Designing a minibinder against a TetR/AcrR family regulator

This site poses a problem of mixed chemistry: greasy side chains lie among charged ones, and a binder must cover the first without stranding the second away from water. The target is an Actinoplanes protein containing a TetR/AcrR family transcriptional regulator C-terminal domain, and the binder has 92 residues. All structures and effects here are computed, and none has been confirmed by experiment.

Target sequence: MLSHRDGARLITSARRAPGALHGFEEELAAMVTLGFTPAQALHTIMTIGDYTNGFVLQEQATIGPPTEAEEKALPHLPTLLAALAESNGYRDPDEAFHHGIRVLVAGTRSLLGLR

Starting binder: SDFGLFDMTREELREAIRALKDIGSEEGADRILGFLIQQFYVMYGERLEAIANSDASVKEKLDRAEELLEEIPDSLFERRREAMRALMRIND

The predicted pose of the binder on its target:
Amino acid sequence: MLSHRDGARLITSARRAPGALHGFEEELAAMVTLGFTPAQALHTIMTIGDYTNGFVLQEQATIGPPTEAEEKALPHLPTLLAALAESNGYRDPDEAFHHGIRVLVAGTRSLLGLR
Amino acid sequence: SDFGLFDMTREELREAIRALKDIGSEEGADRILGFLIQQFYVMYGERLEAIANSDASVKEKLDRAEELLEEIPDSLFERRREAMRALMRIND
């Protein structure tokens, strides 16, 4: 029986099914043709994938009307009110996702030495 | 490189699964299940691995994969595709 605690999770969050590792290898190889080292490709794919998954999970958890506590607190939260006024309206998830993707891409470009 | 699976909509994936069921392709089933595991592990990983690692026939595995595909939110498909497209344009 394989132990999965000694670091296997860092690589084998890549999946155990037969086809998953081959598909992951193809993605890594494609990233390398774009100029990534294999390690950079691995970290980048995992980072952007984790962000996307986390974003969708959080988006689903915030569906629904404001709670009574939220409604009572909001008028006393001037920075939050200012942020909502400055954005494209009240809680625009597309704008928020695009912001995060732009940050990740800009950081990735910096690590690759691109201008 | 082949980014075809990453560009596929739910409808296109559904049609691919159905075609693979008609053919009975074990290799195709492994590839589709591997793709779904890779992309949706956080939310669907236990169920996808149970399907992939079962003793079920190719057709049964693909039936269950199709059922699970219909449970995945459209927003996850859309955001995943957007993220990968942005990454593929890294040199732009």
């Amino acid at each position: 029986m394989l132990s999965h605690r000694d670091g296997a999770r860092l690589i084998t969050s890549a999946r155990r099914a037969p086809g998953a590792l081959h598909g992951f290898e193809e993605e890594l190889a494609a990233m390398v043709t774009l100029g990534f080292t294999p390690a950079q490709a691995l970290h980048t794919i995992m980072t952007i994938g984790d962000y996307t998954n986390g974003f969708v999970l959080q988006e689903q958890a915030t569906i629904g009307p404001p709670t009574e506590a939220e409604e009572k607190a909001l008028p006393h939260l001037p920075t939050l009110l200012a942020a909502l006024a400055e954005s494209n309206g009240y809680r625009d998830p597309d704008e928020a996702f695009h912001h995060g993707i732009r940050v990740l891409v800009a950081g990735t470009r910096s690590l690759l030495g691109l201008r | 490189s082949d980014f075809g699976l990453f560009d596929m909509t739910r409808e296109e994936l559904r049609e691919a699964i159905r075609a693979l069921k008609d053919i009975g392709s074990e290799e195709g089933a492994d590839r589709i299940l591997g793709f779904l595991i890779q992309q949706f592990y956080v939310m669907y990983g236990e169920r996808l691995e149970a399907i992939a690692n079962s003793d079920a026939s190719v057709k049964e595995k693909l039936d269950r994969a199709e059922e699970l595909l219909e449970e995945i939110p459209d927003s996850l498909f859309e955001r995943r595709r957007e993220a990968m497209r942005a990454l593929m344009r890294i040199n732009d």

At the start, binder helices 1 and 3 meet the target around its Glu27, helix 3 continues toward its Val56, and helix 5 runs from there to its Phe36. Mutations are always in the binder, and each variant is made from, and compared with, the best design so far.

1. What does Val42Ile/Arg80Val/Leu87Ala do to complex formation? Prediction: it is disfavoured, and the starting design stays. Binder Leu87 originally nestles among target Met31, Phe36, Thr44 and Ile48, and alanine would leave much of that space empty. This is a plausible cause, but the variant cannot be placed reliably and carries two other mutations.

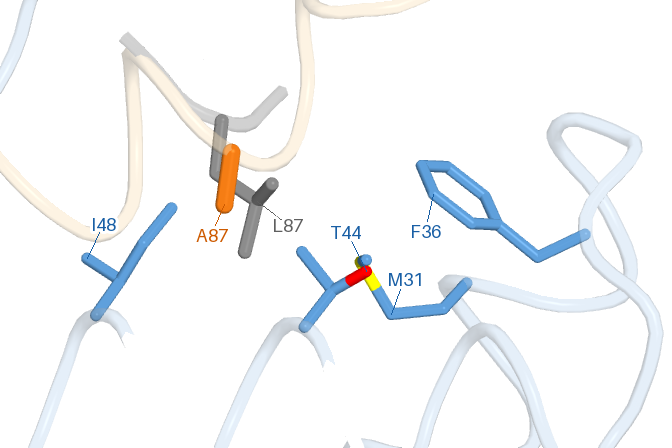
Leu87Ala with target Met31, Phe36, Thr44 and Ile48; in close-ups the old side chain is gray, the new one orange and the target's residues blue. Each close-up shows one of several predicted models, with close polar atoms joined by dashes; the text counts only contacts that most of the models share.

2. Is Gln39Tyr/Arg79Trp/Met88Val/Asp92Ser likely to hurt the interaction? Prediction: yes, badly, and it is dropped. Binder Arg79 normally lies against target Phe55, Val56 and Phe97 and forms salt bridges with target Glu59 and Asp94. Tryptophan cannot supply that charge. Binder Gln39's hydrogen bond to target Glu27 is also at stake, and no dependable pose emerges to separate these effects.

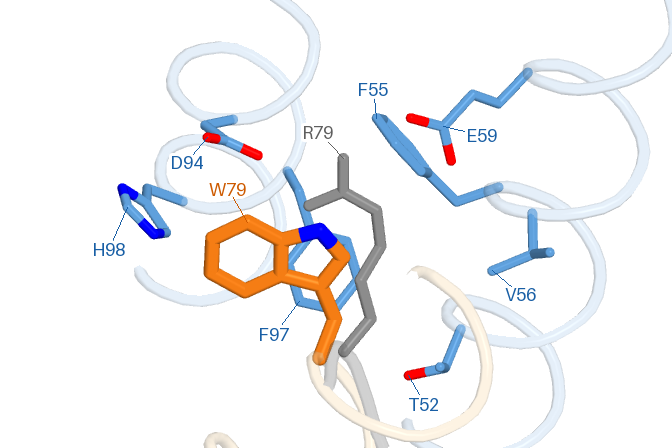
Arg79Trp, laid onto the earlier design's pose, with target Phe55, Val56, Glu59, Asp94 and Phe97.

3. Would you expect Phe6Tyr/Arg79Tyr to loosen the binder's hold? Prediction: no, the hold is about the same, and the starting design stays. Binder Tyr79 gives up both salt bridges but still meets target Phe55 and Phe97 and hydrogen-bonds to target Asp94, which may compensate. Binder Tyr6 only grazes target Glu27, where phenylalanine sat closely.

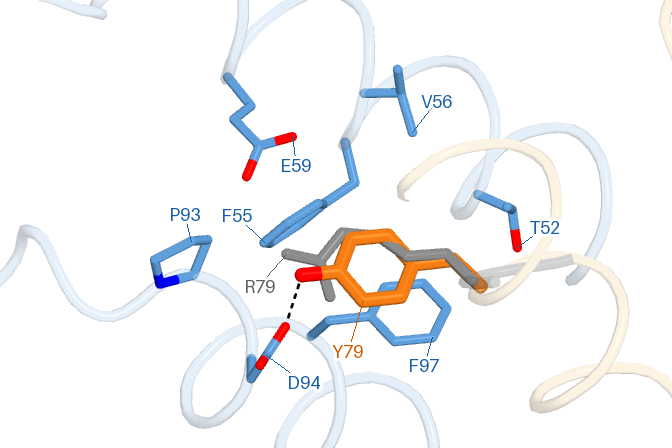
Arg79Tyr with target Phe55, Glu59, Asp94 and Phe97.

4. How does Gln38Val/Tyr41Pro/Val42Ile/Arg80Met affect complex formation? Prediction: it is essentially unaffected, and nothing is adopted. Binder Val38 keeps glutamine's contact with target Phe24 but loses its hydrogen bond to target Glu27, while binder Met80 gains contact with target Gly49 and Thr52. Gain and loss may cancel. Binder Tyr41 has little contact to lose here, and Ile42 meets target Asn53 as valine did.

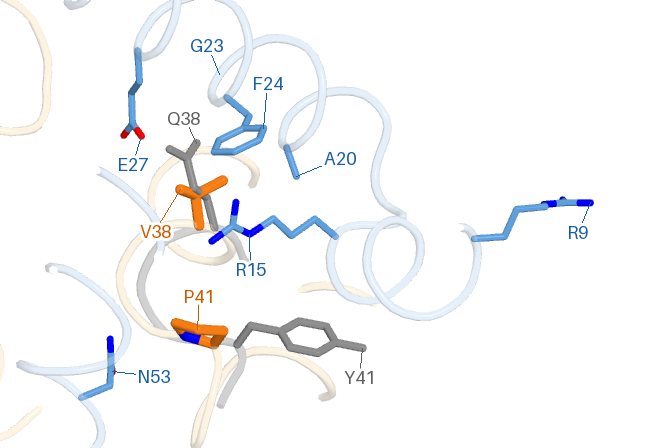
Gln38Val and Tyr41Pro with target Arg9, Phe24, Glu27 and Asn53.

5. Could Tyr41Phe/Arg79Met/Glu82Asn/Ala83Ile hurt the interaction? Prediction: yes, severely, and it is discarded. No trustworthy pose is found. Methionine at binder position 79 offers target Asp94 neither a charge nor a hydrogen-bond donor. Binder Asn82 may be too short to reach target His98 as glutamate does, and binder Ile83 may crowd target Ile48 and Phe97.

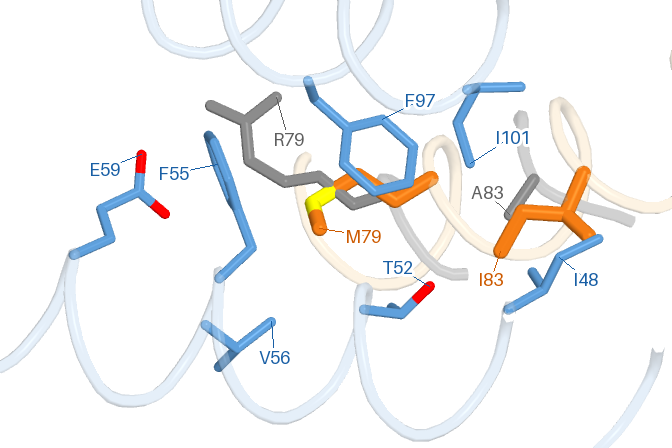
Arg79Met and Ala83Ile with target Ile48, Phe55, Glu59 and Phe97.

6. Should Gly34Gln/Ala86Trp loosen the hold? Prediction: yes, it loosens, so the starting design remains. Both larger side chains add contact, binder Gln34 with target Gly19 and binder Trp86 with target His98 and Ile101. However, binder Arg31 loses its salt bridge to target Glu26, and binder Gln38 leaves target Phe24. The added bulk may push helix 3 out of position.

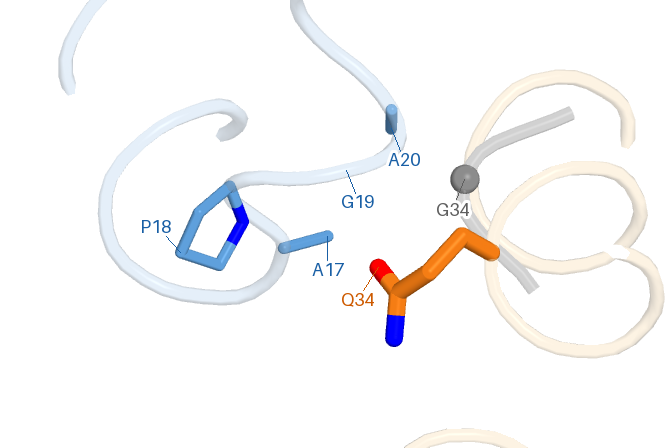
Gly34Gln with target Ala17, Pro18, Gly19 and Ala20.

7. What follows for complex formation from Gln38Glu/Leu76Asn/Ala83Phe/Leu87Asp? Prediction: it is strongly disfavoured, and the variant is dropped. Its placement is uncertain, but the earlier pose suggests several problems. Binder Asp87 would bury a charge in a greasy pocket, Glu38 would face the like-charged target Glu27, and Asn76 would replace a nonpolar contact with target Val56. Binder Phe83 also enlarges a closely surrounded position.

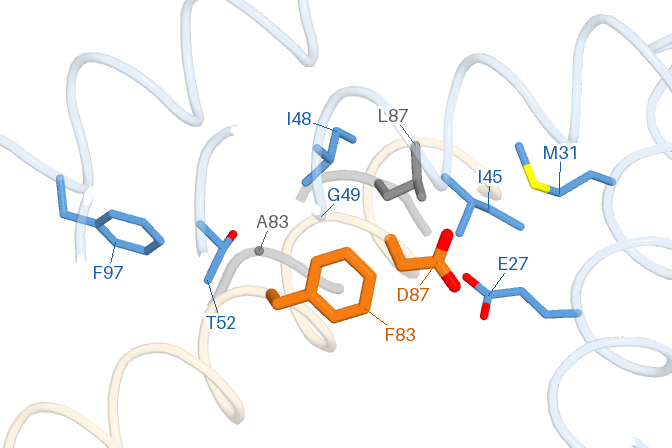
Leu87Asp and Ala83Phe with target Met31, Ile45, Ile48 and Phe97.

8. Is Asp2Phe/Glu70Asp/Glu78Lys likely to hurt the interaction? Prediction: no, it should help, and this becomes the best design so far. None of the original residues holds a lasting contact. Now binder Phe2 lies over target Gly23, Glu26 and Glu27, and binder Lys78 forms a salt bridge with target Asp94. Both remove negative charge near acidic target residues, so either could contribute. Binder Asp70 stays clear of the target.

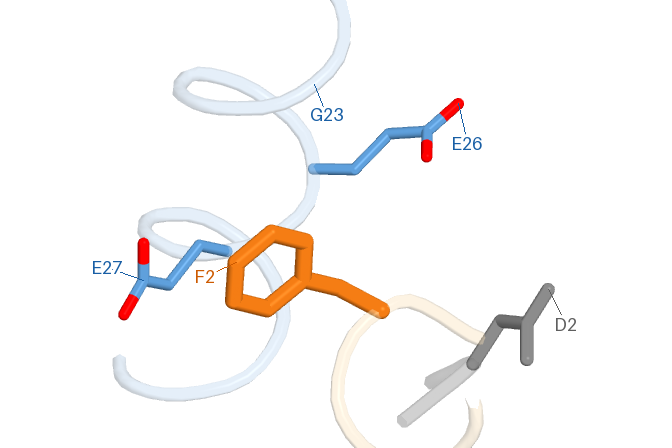
Asp2Phe with target Gly23, Glu26 and Glu27.

9. Would you expect Phe2Tyr/Arg31His/Ala52Leu/Arg79Tyr to loosen the hold? Prediction: no, it hardly changes, and variant 8 stays. Binder Tyr2 disengages and His31 loses the salt bridge to target Glu26, but binder Leu52 reaches target Ala17 and binder Glu49 pairs with target Arg9. Binder Tyr79 again hydrogen-bonds to target Asp94, which suggests that it can stand in for arginine.

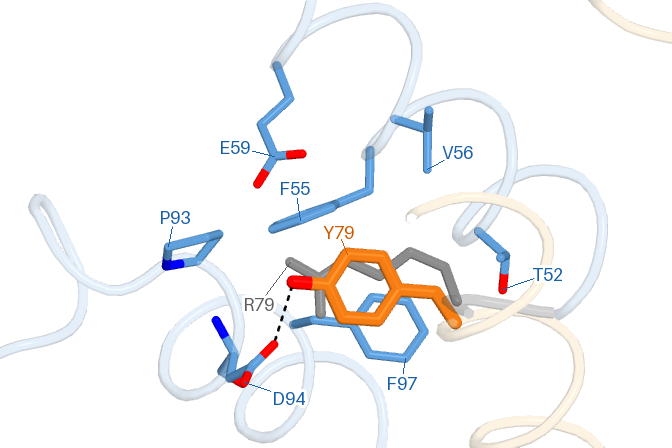
Arg79Tyr with target Phe55, Pro93, Asp94 and Phe97.

10. How does Arg31Tyr/Arg64Lys/Arg80Met/Asn91Arg affect complex formation? Prediction: it is favoured, and all four mutations are carried forward. Binder Arg91 keeps asparagine's hydrogen bond to the backbone of target Leu34, and its longer chain also rests against target Leu34 and Leu114. Binder Met80 settles onto target Thr52, and Tyr31 trades a salt bridge for contact with target Gly23. Better surface coverage may explain the gain, although binder Gln38 loses its bond to target Glu27. Binder Lys64 makes no lasting contact.

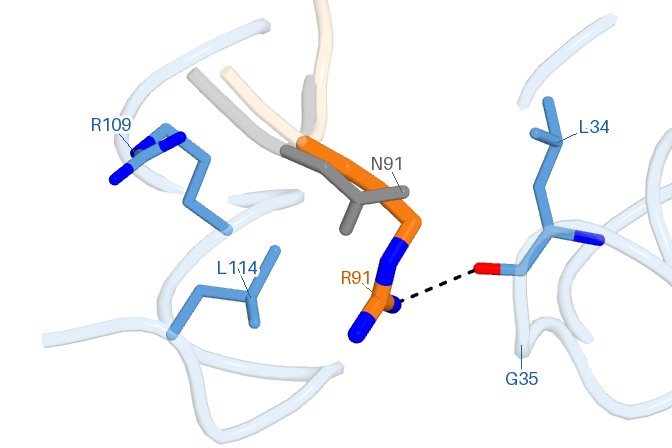
Asn91Arg with target Leu34, Gly35, Arg109 and Leu114.

11. Could Leu33Ile/Met43Gln hurt the interaction? Prediction: no, it should help, giving a new best design so far. The mutated residues explain little: binder Ile33 is off the interface, and Gln43 meets target Leu57 as methionine did. Elsewhere, binder Tyr31 gains a hydrogen bond to target Glu26, and binder Tyr41 gains one to the backbone of target Asp50. Helix 3 may simply sit better.

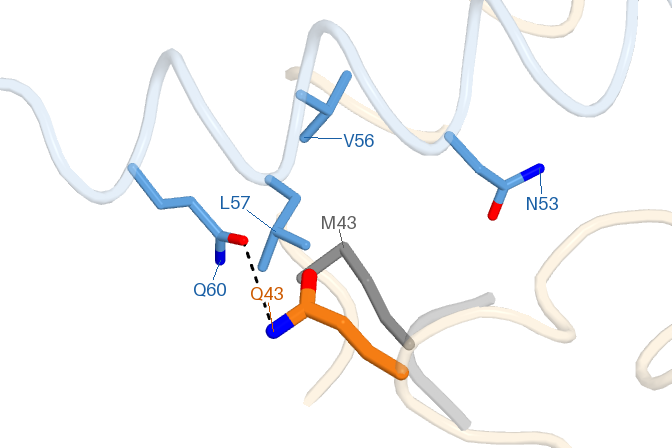
Met43Gln with target Asn53, Val56, Leu57 and Gln60.

12. Should Gln38Asn/Lys78Glu/Met80Arg loosen the hold? Prediction: yes, it loosens, and variant 11 stays. Two of these mutations restore starting residues, removing the salt bridge to target Asp94 and most of the contact with target Thr52. Binder Asn38 keeps target Phe24 and bonds to the backbone of target Ala20, apparently too little to offset those losses and others at the binder's N-terminus.

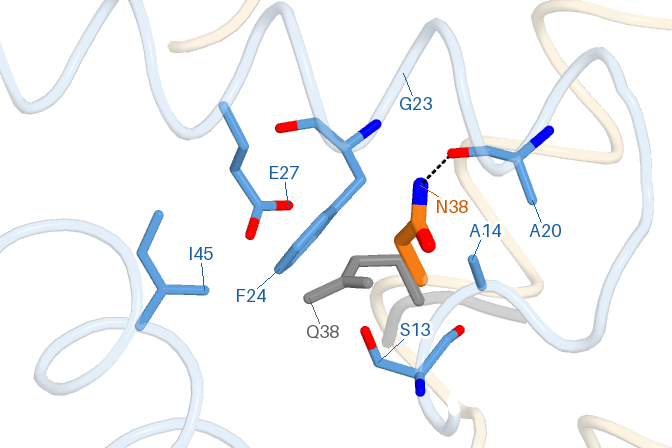
Gln38Asn with target Ala20, Gly23, Phe24 and Glu27.

13. What does Glu15Gln/Tyr41Pro do to complex formation? Prediction: it is disfavoured, and neither mutation is kept. Binder position 15 is away from the target, so proline is the likelier cause. It removes the tyrosine's hydrogen bonds to target Asp50 and may strain helix 3. Variant 4 tolerates the same mutation, but it comes from a design whose Tyr41 lacks those bonds.

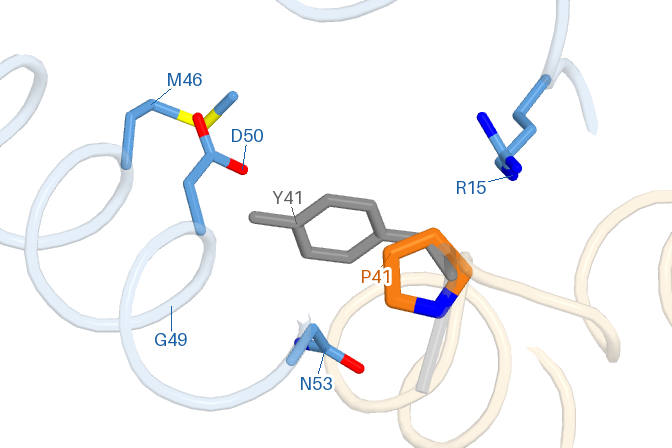
Tyr41Pro with target Arg15, Asp50 and Asn53.

14. Is Ser1Ala/Ser75Glu/Glu82Asp/Met88Phe likely to hurt the interaction? Prediction: yes, and it is set aside. The shorter binder Asp82 loses the hydrogen bond to target His98, Ala1 draws back from target Glu26, and Glu75 puts an acid near target Glu59. Binder Phe88 gains contact with target Met31 and Leu34, but binder Phe3 loses target Glu27 and Met31, perhaps because the rings compete for space.

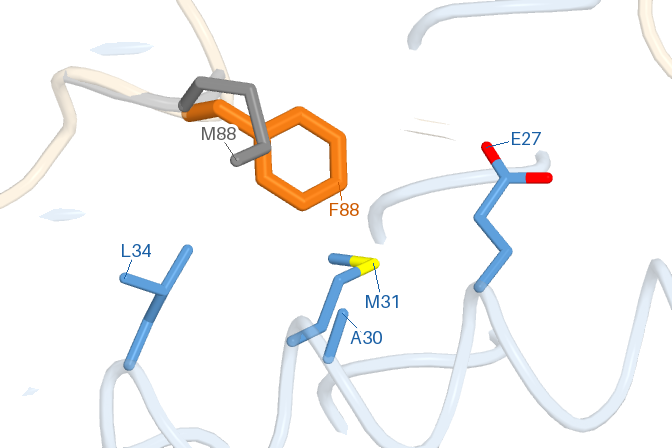
Met88Phe with target Glu27, Ala30, Met31 and Leu34.

15. Would you expect Phe40Tyr/Glu46Asn to loosen the hold? Prediction: yes, it loosens, and variant 11 remains. Only a glancing contact, between binder Phe40 and target Asn53, is lost directly. The effect may be indirect, since the neighbouring binder Gln39 and Tyr41 lose backbone-mediated hydrogen bonds to target Asn53 and Asp50, respectively.

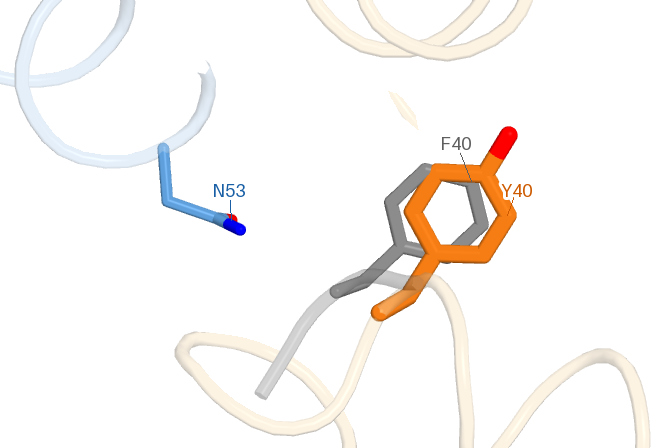
Phe40Tyr with target Asn53.

16. How does Gln38Glu/Pro73Gln affect complex formation? Prediction: it is strongly disfavoured, and the variant is discarded. The binder shifts to a different pose, its Glu38 leaves target Phe24, and its Gln73 loses proline's slight contact with target Gln60. As in variant 7, repulsion from target Glu27 is plausible, though removing a loop proline could also matter.

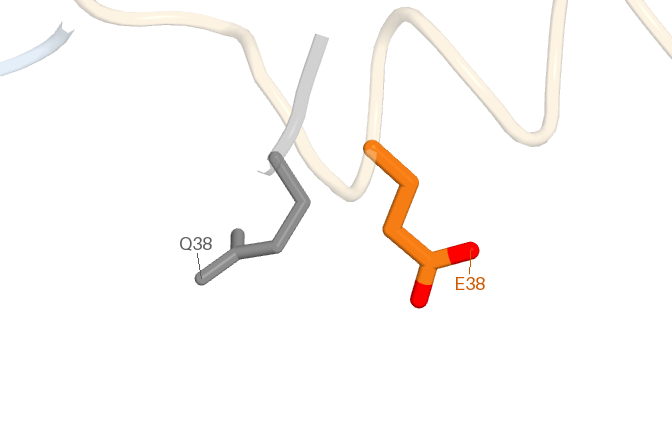
Gln38Glu, with the old binder laid onto the new pose and no target residue close enough to be drawn.

17. Could Ala52Val/Leu76Phe/Arg79Glu hurt the interaction? Prediction: yes, greatly, and it is dropped. Binder Glu79 faces target Glu59 and Asp94, turning two salt bridges into repulsions, and loses contact with target Phe55 and Val56. This probably outweighs the contacts that binder Val52 adds with target Ala17 and binder Phe76 with target Asn53.

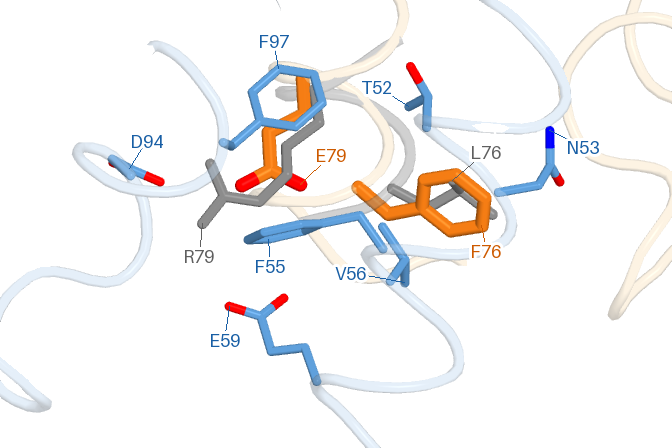
Arg79Glu and Leu76Phe with target Asn53, Val56, Glu59, Asp94 and Phe97.

18. Should Phe2Tyr/Tyr41Phe/Gln43Asn/Arg79His loosen the hold? Prediction: yes, considerably, and variant 11 stays. Binder His79 keeps the nonpolar contacts but, unlike arginine or tyrosine, makes no bond to target Asp94. Binder Phe41 lacks the hydroxyl that bonded to target Asp50, Tyr2 loses target Phe24, and Asn43 scarcely reaches target Leu57. The cost may be shared among all four.

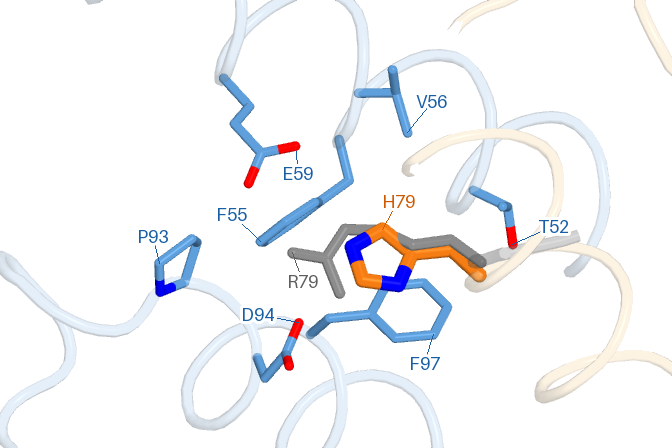
Arg79His with target Phe55, Val56, Glu59, Asp94 and Phe97.

19. What does Ile23Ala/Glu46Asn do to complex formation? Prediction: it is largely unaffected, and neither mutation is kept. Both positions are off the interface, though binder Ile90 loses contact with target Leu112. Since Glu46Asn is tolerated here, Phe40Tyr becomes the likelier source of the loss in variant 15.

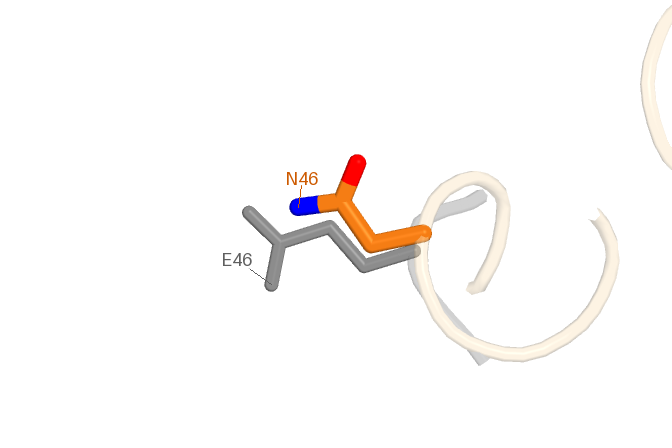
Glu46Asn, with no target residue close enough to be drawn.

The best design overall is variant 11, which combines the mutations of variants 8, 10 and 11. Its interface is confidently modelled, and it is predicted to bind far better than the starting design.

Final binder: SFFGLFDMTREELREAIRALKDIGSEEGADYIIGFLIQQFYVQYGERLEAIANSDASVKEKLDKAEELLDEIPDSLFKRMREAMRALMRIRD

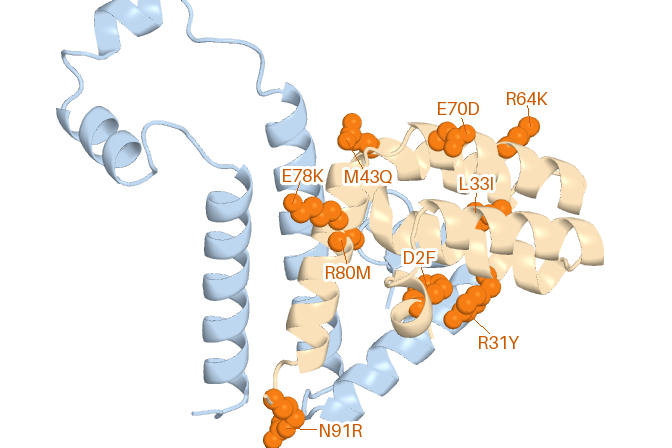
The whole final complex, with the target pale blue, the binder pale orange and the side chains that differ from the start as orange spheres.

What does this target want from a binder? Mutations come in groups, so single-position preferences are inferences. On binder helix 5, the predictions favour Arg79, which covers target Phe55, Val56 and Phe97 while pairing with target Glu59 and Asp94; tyrosine is the only substitute tried that holds up. Around it they favour a positive Lys78 for target Asp94, a nonpolar Met80 for target Thr52, and Glu82 to reach target His98. Binder Leu87 and Ile90 supply hydrophobic bulk around target Phe36, and the long Arg91 lies along target Leu34 and Leu114.

Elsewhere on the binder, the predictions favour aromatic Phe2 and Phe3 over the target helix from Gly23 to Met31, an uncharged residue at 38 against target Phe24, and the hydroxyls of Tyr31 and Tyr41 for target Glu26 and Asp50. They argue against acids at binder positions 38, 78, 79 and 87, against shortening Glu82 or Leu87, and against added bulk at 34, 83, 86 or 88 that gains a contact only by displacing others.